# Changing a nanobody against a BrnT family toxin

The target is a bacterial BrnT family toxin, the toxic half of a toxin–antitoxin pair. The binder is a nanobody of 116 residues.

Target sequence: MIKFDWDPAKAASNLRKHGVSFEEAKSVFYDEFAIQFYDASHSSDEERFLMLGMSSGAHLLLVCHCERDSGGVIRIISARKATQHESSFYGQ

Starting nanobody: EVQLVESGGGQVETGGSLRLSCQASGSIESYNAMAWFRQRPGKEREFVATINIGTGSTTYGSSVKGRFTISRDNAKSTVYLQMNSLKPEDTAVYYCYAFSFEDYSWGQGTQVTVSS

Computed backbone of the complex, before any changes:
């Protein structure tokens, strides 16, 4: 089972700004077809990644995250719906 | 604001090859992925190829797999599309595309014309 955490204030802000809950966002990490990208622009003090994958709500999401405890915990930082062109990367 | 400039388009015969370049005004390492799309006459833009900037992993559209190769040169801030075994249906304007979580950019496009 994958363990998740996040800042509750960031989760609330993300839901207001992007319309995506972090509860839905974590479901993306169970998508076996999800694609991960390294986020070099935000990886100065810890490595950040983007995960493009299908959520439990049948939305394709882009989820910004980092890994803690040697990959034992995924911290969700931001999430939004993928754009039409970003969707082209998925399932290719 | 990063600007993307494509080059290398032109006219070529069926079976021929072309290499497209996409020069970024800044470091491509700031993007999560870079890609090529194309727009054939009367059609919507369609996915051609992408490279995951962090991993180097590549993915291709089914109509070009095995014939096209995307690659990059981080030192030159450039992404390439090597197009081999070209067919008339590859005739299109080819666009460079770059994305990150917060932003994305399109190039202005370069015309590729494949004559029979």
């Amino acid at each position: 089972m994958i363990k998740f955490d996040w800042d509750p204030a960031k989760a609330a802000s993300n839901l207001r700004k992007h319309g995506v809950s972090f509860e839905e966002a974590k479901s993306v990490f169970y998508d076996e077809f999800a694609i991960q990208f390294y986020d070099a622009s935000h990886s100065s003090d810890e490595e950040r990644f983007l995960m493009l994958g299908m959520s439990s709500g049948a939305h394709l999401l882009l989820v910004c995250h980092c890994e803690r405890d040697s990959g034992g915990v995924i911290r969700i930082i931001s999430a939004r719906k993928a754009t039409q062109h970003e969707s082209s990367f998925y399932g290719q | 604001e990063v600007q993307l400039v494509e080059s290398g388009g032109g006219q070529v015969e069926t079976g021929g090859s072309l290499r497209l370049s996409c020069q970024a005004s800044g470091s491509i390492e700031s993007y999560n992925a870079m890609a090529w799309f194309r727009q054939r006459p009367g059609k919507e833009r369609e996915f051609v190829a992408t490279i995951n900037i962090g991993t180097g992993s590549t993915t291709y559209g089914s109509s070009v797999k095995g014939r096209f190769t995307i690659s990059r040169d981080n030192a030159k801030s450039t992404v390439y599309l090597q197009m081999n075994s070209l067919k008339p249906e590859d005739t299109a304007v080819y666009y460079c595309y770059a994305f990150s979580f917060e932003d994305y950019s399109w190039g202005q496009g370069t015309q590729v014309t494949v004559s029979s």

Numbering runs sequentially along each chain, without an antibody scheme. The target site combined strand residues (Q36 to Y38, L50, L62, C64, S78 to R80), a helix bearing H85, E86, S88 and F89, and loop residues including H42 and T83.

Every structure and shift in binding here was computed, not measured. Each round changed the nanobody and compared it with the best design so far, called the template.

## Round 1: G54D and F99W

G54, in CDR2, grazed target Y38, while F99, in CDR3, packed against target F37, E86 and F89. In predicted binding, the template had a large advantage and stayed. The variant had no reliable placement on the toxin. Tryptophan may have been too bulky, though the aspartate could have contributed.

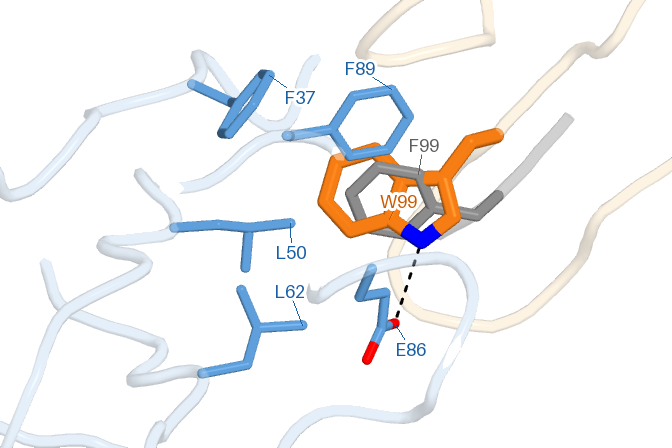
F99W near target F37, E86 and F89, with the old side chain gray, the new one orange and target residues blue. These views use one predicted model apiece and draw its polar contacts as dashes; some don't hold up in repeat predictions, and the text doesn't count them.

## Round 2: N32A

N32, in CDR1, lay against target F37 and L50 and hydrogen-bonded to the backbone of Y38. N32A was a large predicted gain for binding and became the template. Alanine kept only the F37 contact. Burying a polar amide beside these hydrophobic residues may have cost more than its hydrogen bond repaid.

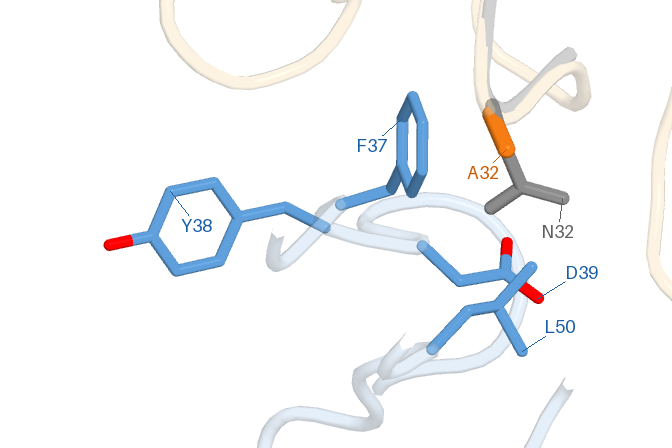
N32A near target F37, Y38 and L50.

## Round 3: N52I and G54D

In CDR2, N52 hydrogen-bonded to the backbone of target Q36 and touched F37, while G54 brushed Y38. Against the template, this variant lost on predicted affinity and was dropped. I52 still met target F37, and D54 packed on Y38. Isoleucine cannot make the side-chain hydrogen bond, a plausible cost, but neither change was tested alone.

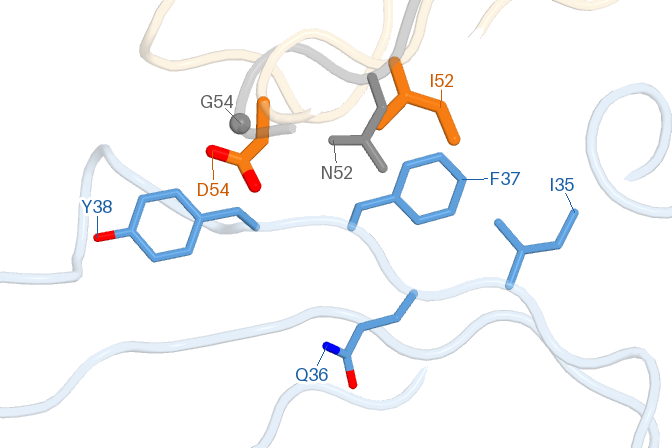
N52I and G54D along target Q36, F37 and Y38.

## Round 4: T55H

T55, in CDR2, rested on target Y38. The predicted binding comparison was a tie, so the template stood. Histidine leaned on target Q36 instead, apparently trading one peripheral contact for another.

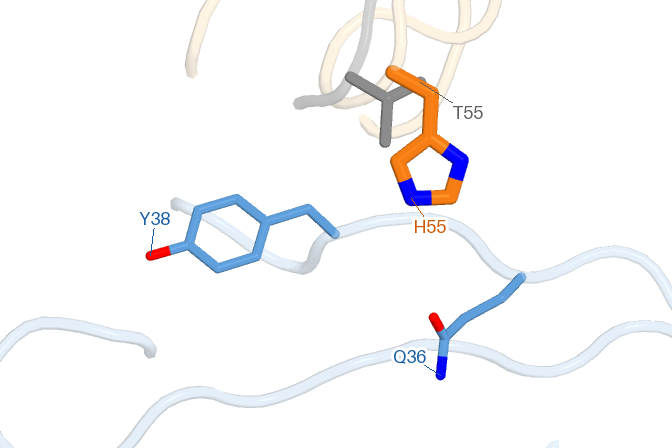
T55H beside target Q36 and Y38.

## Round 5: A32L and Y97L

A32 touched target F37, and Y97, in CDR3, packed against H85 and F89 on the target helix. The pair was a large predicted loss for binding and was discarded. No dependable pose emerged. Crowding at position 32, removal of the ring at 97, or both could have been responsible.

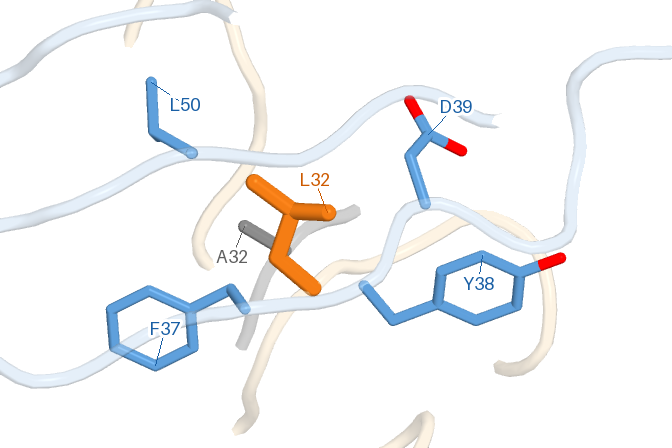
A32L near target F37, Y38 and L50.

## Round 6: A32M

Here the alanine against target F37 was replaced alone. Against the template, the methionine variant lost on predicted affinity, so alanine stayed. M32 reached target D39 and L50 as well as F37, yet the extra contacts did not pay. Together with round 2, this suggested that the position suits a small side chain.

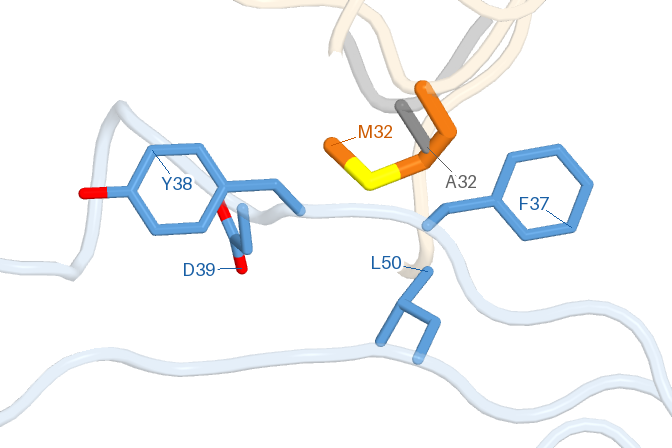
A32M beside target F37, D39 and L50.

## Round 7: Y97I

Y97 lay against the rings of target H85 and F89. With isoleucine there, the advantage in predicted binding went heavily to the template, which was kept. The variant could not be placed with confidence. A short, branched side chain probably could not cover the helix as the flat tyrosine had.

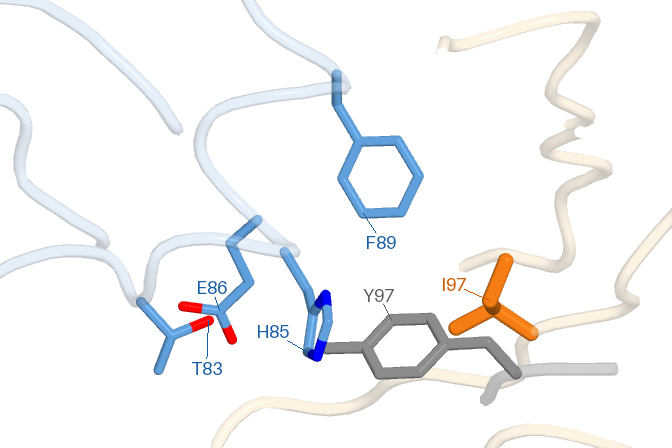
Y97I facing target H85 and F89.

## Round 8: F99Y

F99 sat among target F37, L62, E86 and F89. F99Y was a large predicted loss for binding and was not kept. The model found no convincing pose. Tyrosine adds only a hydroxyl, so this mostly hydrophobic pocket probably lacked room or a bonding partner for it.

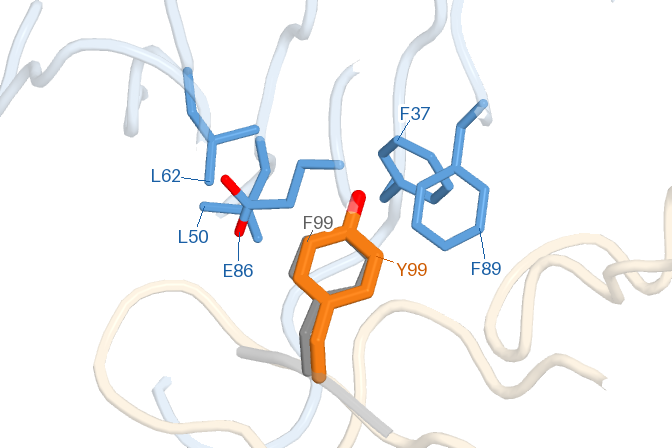
F99Y among target F37, L62, E86 and F89.

## Round 9: G54W and Y97L

G54 skimmed target Y38, and Y97 covered H85 and F89. This variant tied with the template on predicted affinity and did not replace it. W54 spread across target Q36, F37, Y38 and F49, while L97 only grazed F89. New packing in CDR2 may have offset the packing lost on the helix.

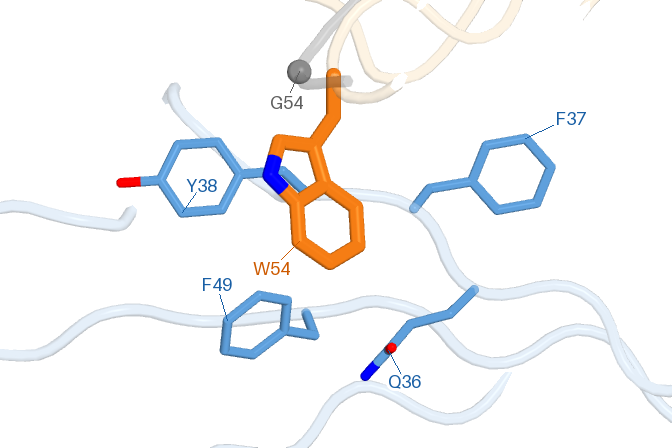
G54W beside target Q36, F37, Y38 and F49.

## Round 10: Y97M and S100A

Y97 packed on target H85 and F89, while S100, also in CDR3, lightly touched R80 and E86. Predicted binding favored the template, which remained. M97 kept F89 but lost H85, and A100 made the same faint contacts as serine. The missing ring was the likelier cause, although the changes were not separated.

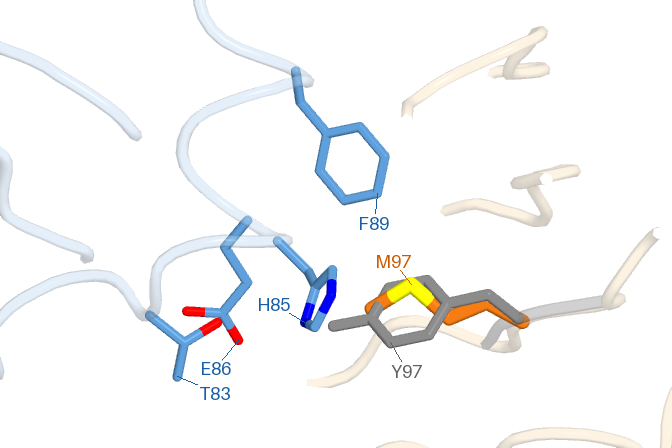
Y97M near target H85 and F89.

## Round 11: I53V and Y104E

Neither I53 in CDR2 nor Y104 in CDR3 had a lasting contact with the toxin. The pair was a predicted gain for binding, and both changes entered the template. V53 remained out of contact, while E104 packed against target T83 and hydrogen-bonded to it. That bond may have outweighed repulsion from nearby target E86, though a contribution from valine could not be excluded.

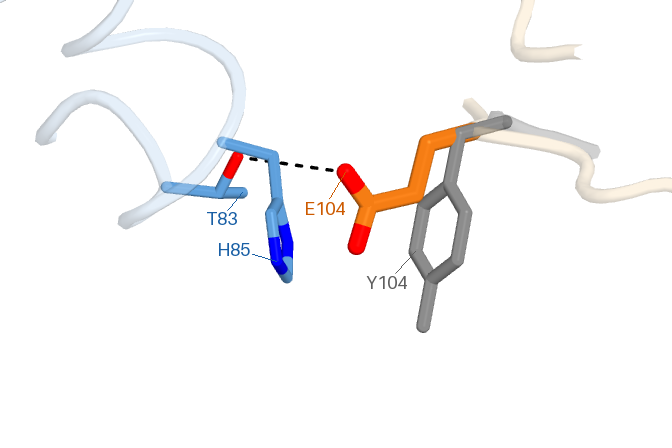
Y104E near target T83 and H85.

## Round 12: F101L

F101, in CDR3, nestled against target L50, L62, C64, S78, A79 and R80, and its backbone hydrogen-bonded to R80. Against the template, the leucine variant lost on predicted affinity and was set aside. L101 retained L50, C64 and the backbone bond but probably underfilled the pocket. Binder E104 also lost its bond to T83 and its closeness to E86, suggesting that the loop had shifted.

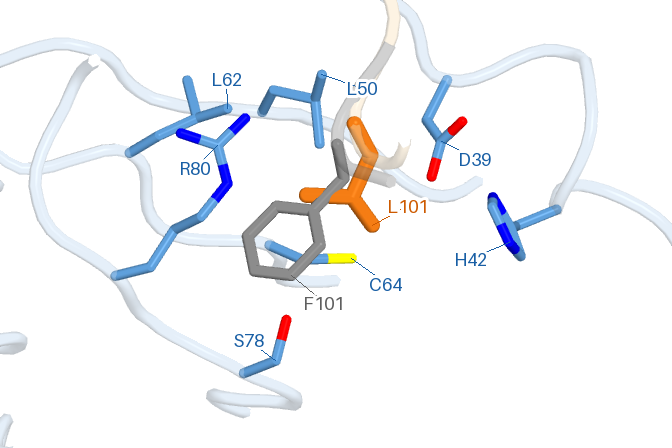
F101L among target L50, L62, C64, S78 and R80.

## Round 13: Y97R and F99K

Y97 contacted target H85 and F89, and F99 contacted F37, L62, E86 and F89. The template held a wide advantage in predicted binding and was retained. No trustworthy pose was found. Although target E86 offered an opposite charge, flexible cations were probably poor substitutes for rings on this largely hydrophobic surface.

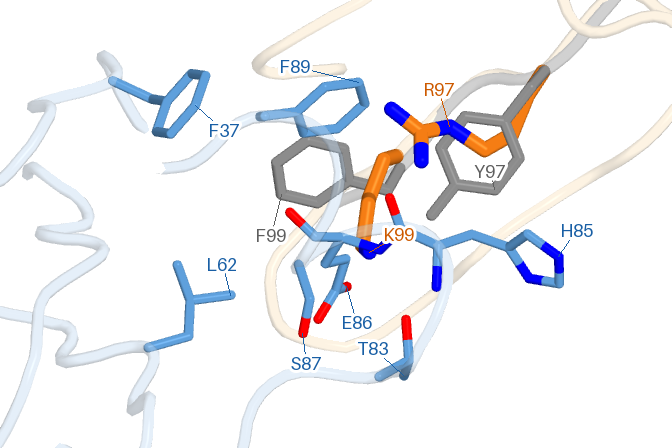
Y97R and F99K overlaid on the template's pose, near target F37, H85, E86 and F89.

## Round 14: Y97G and E104Y

Y97 rested on target H85 and F89, while E104 bonded to T83 near E86. These changes were a large predicted loss for binding, and neither was kept. Glycine made no stable contact. Y104 packed on target H85, E86 and F89, and the binder's framework F37 also reached F89. This repacking apparently could not make up for losing both the ring at 97 and the T83 bond.

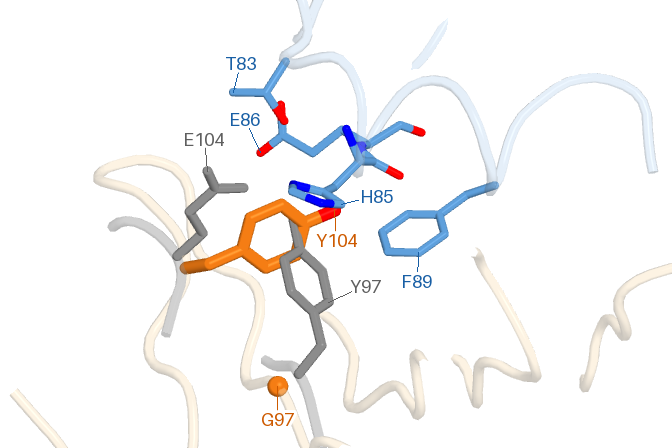
Y97G and E104Y near target T83, H85, E86 and F89.

## Round 15: E102L

E102, in CDR3, only brushed target H42 in this template. The leucine variant lost on predicted affinity, so glutamate stayed. L102 found no steady partner, binder F99 lost target L62, and binder E104 moved away from E86 and lost its T83 bond. Glutamate may therefore have helped position the loop.

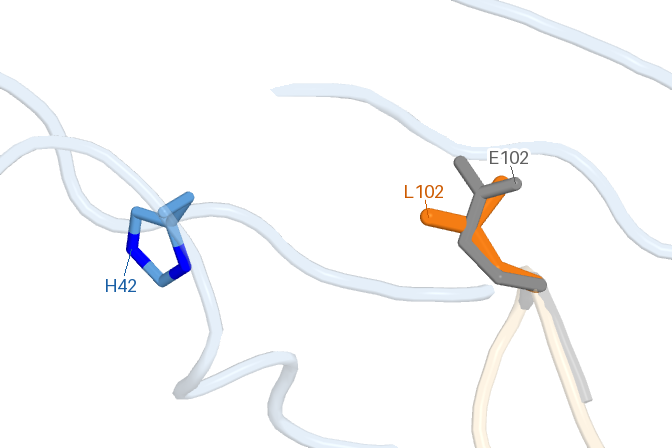
E102L near target H42.

## Round 16: T55S and S100T

T55 by now had no persistent target contact, and S100 grazed target R80 and E86. The advantage in predicted binding went to the variant, which became the template. S55 stayed out of contact and T100 touched the same residues just as lightly, so the contacts did not explain the gain.

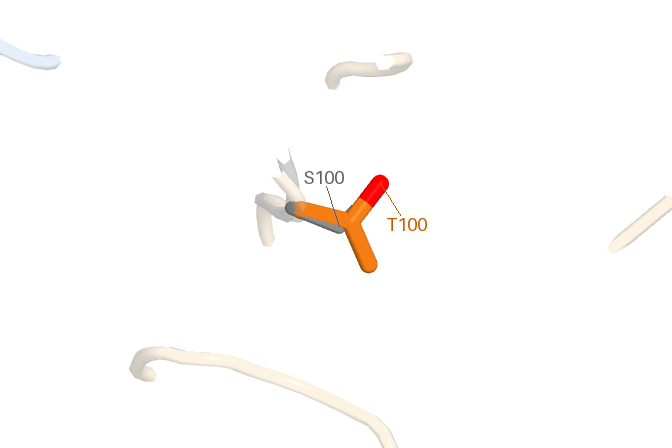
S100T, with no target residue close enough to be drawn.

## The resulting design

The best design carried N32A, I53V, T55S, S100T and Y104E. It was predicted to bind far better than the starting nanobody, with a confidently modelled interface.

Final nanobody: EVQLVESGGGQVETGGSLRLSCQASGSIESYAAMAWFRQRPGKEREFVATINVGSGSTTYGSSVKGRFTISRDNAKSTVYLQMNSLKPEDTAVYYCYAFTFEDESWGQGTQVTVSS

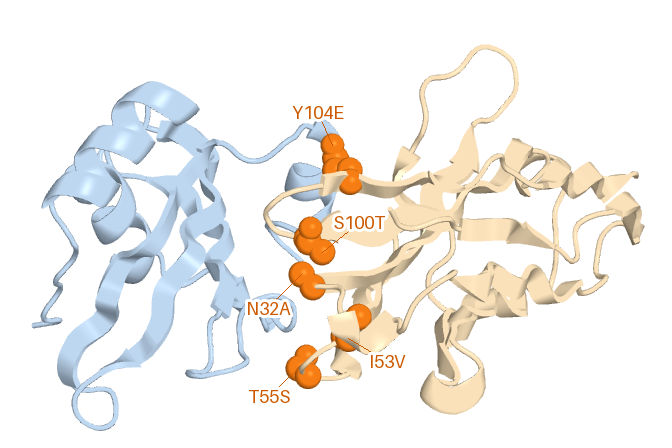
The final complex, with the target pale blue, the binder pale orange and side chains that differ from the start as orange spheres.

## What this target wants from a binder

The predictions favor an aromatic core in CDR3: Y97 against target H85 and F89, F99 between target F37 and F89, and F101 in the pocket around L50, L62 and C64. Binder framework residues F37, F47 and W106 also covered the helix, but were never varied.

Around that core, the predictions favor a small alanine at binder position 32 and polar side chains with hydrogen-bond partners: N52 for the target Q36 backbone, E102 for H42 and E104 for T83. Of those polar positions, only 102 was tested alone.

They argue against bulk at 32, a hydroxyl at 99, leucine at 101 or 102, and charges replacing the rings at 97 and 99. Removing Y97 reached a tie only alongside G54W, so that ring is best kept unless new packing elsewhere compensates.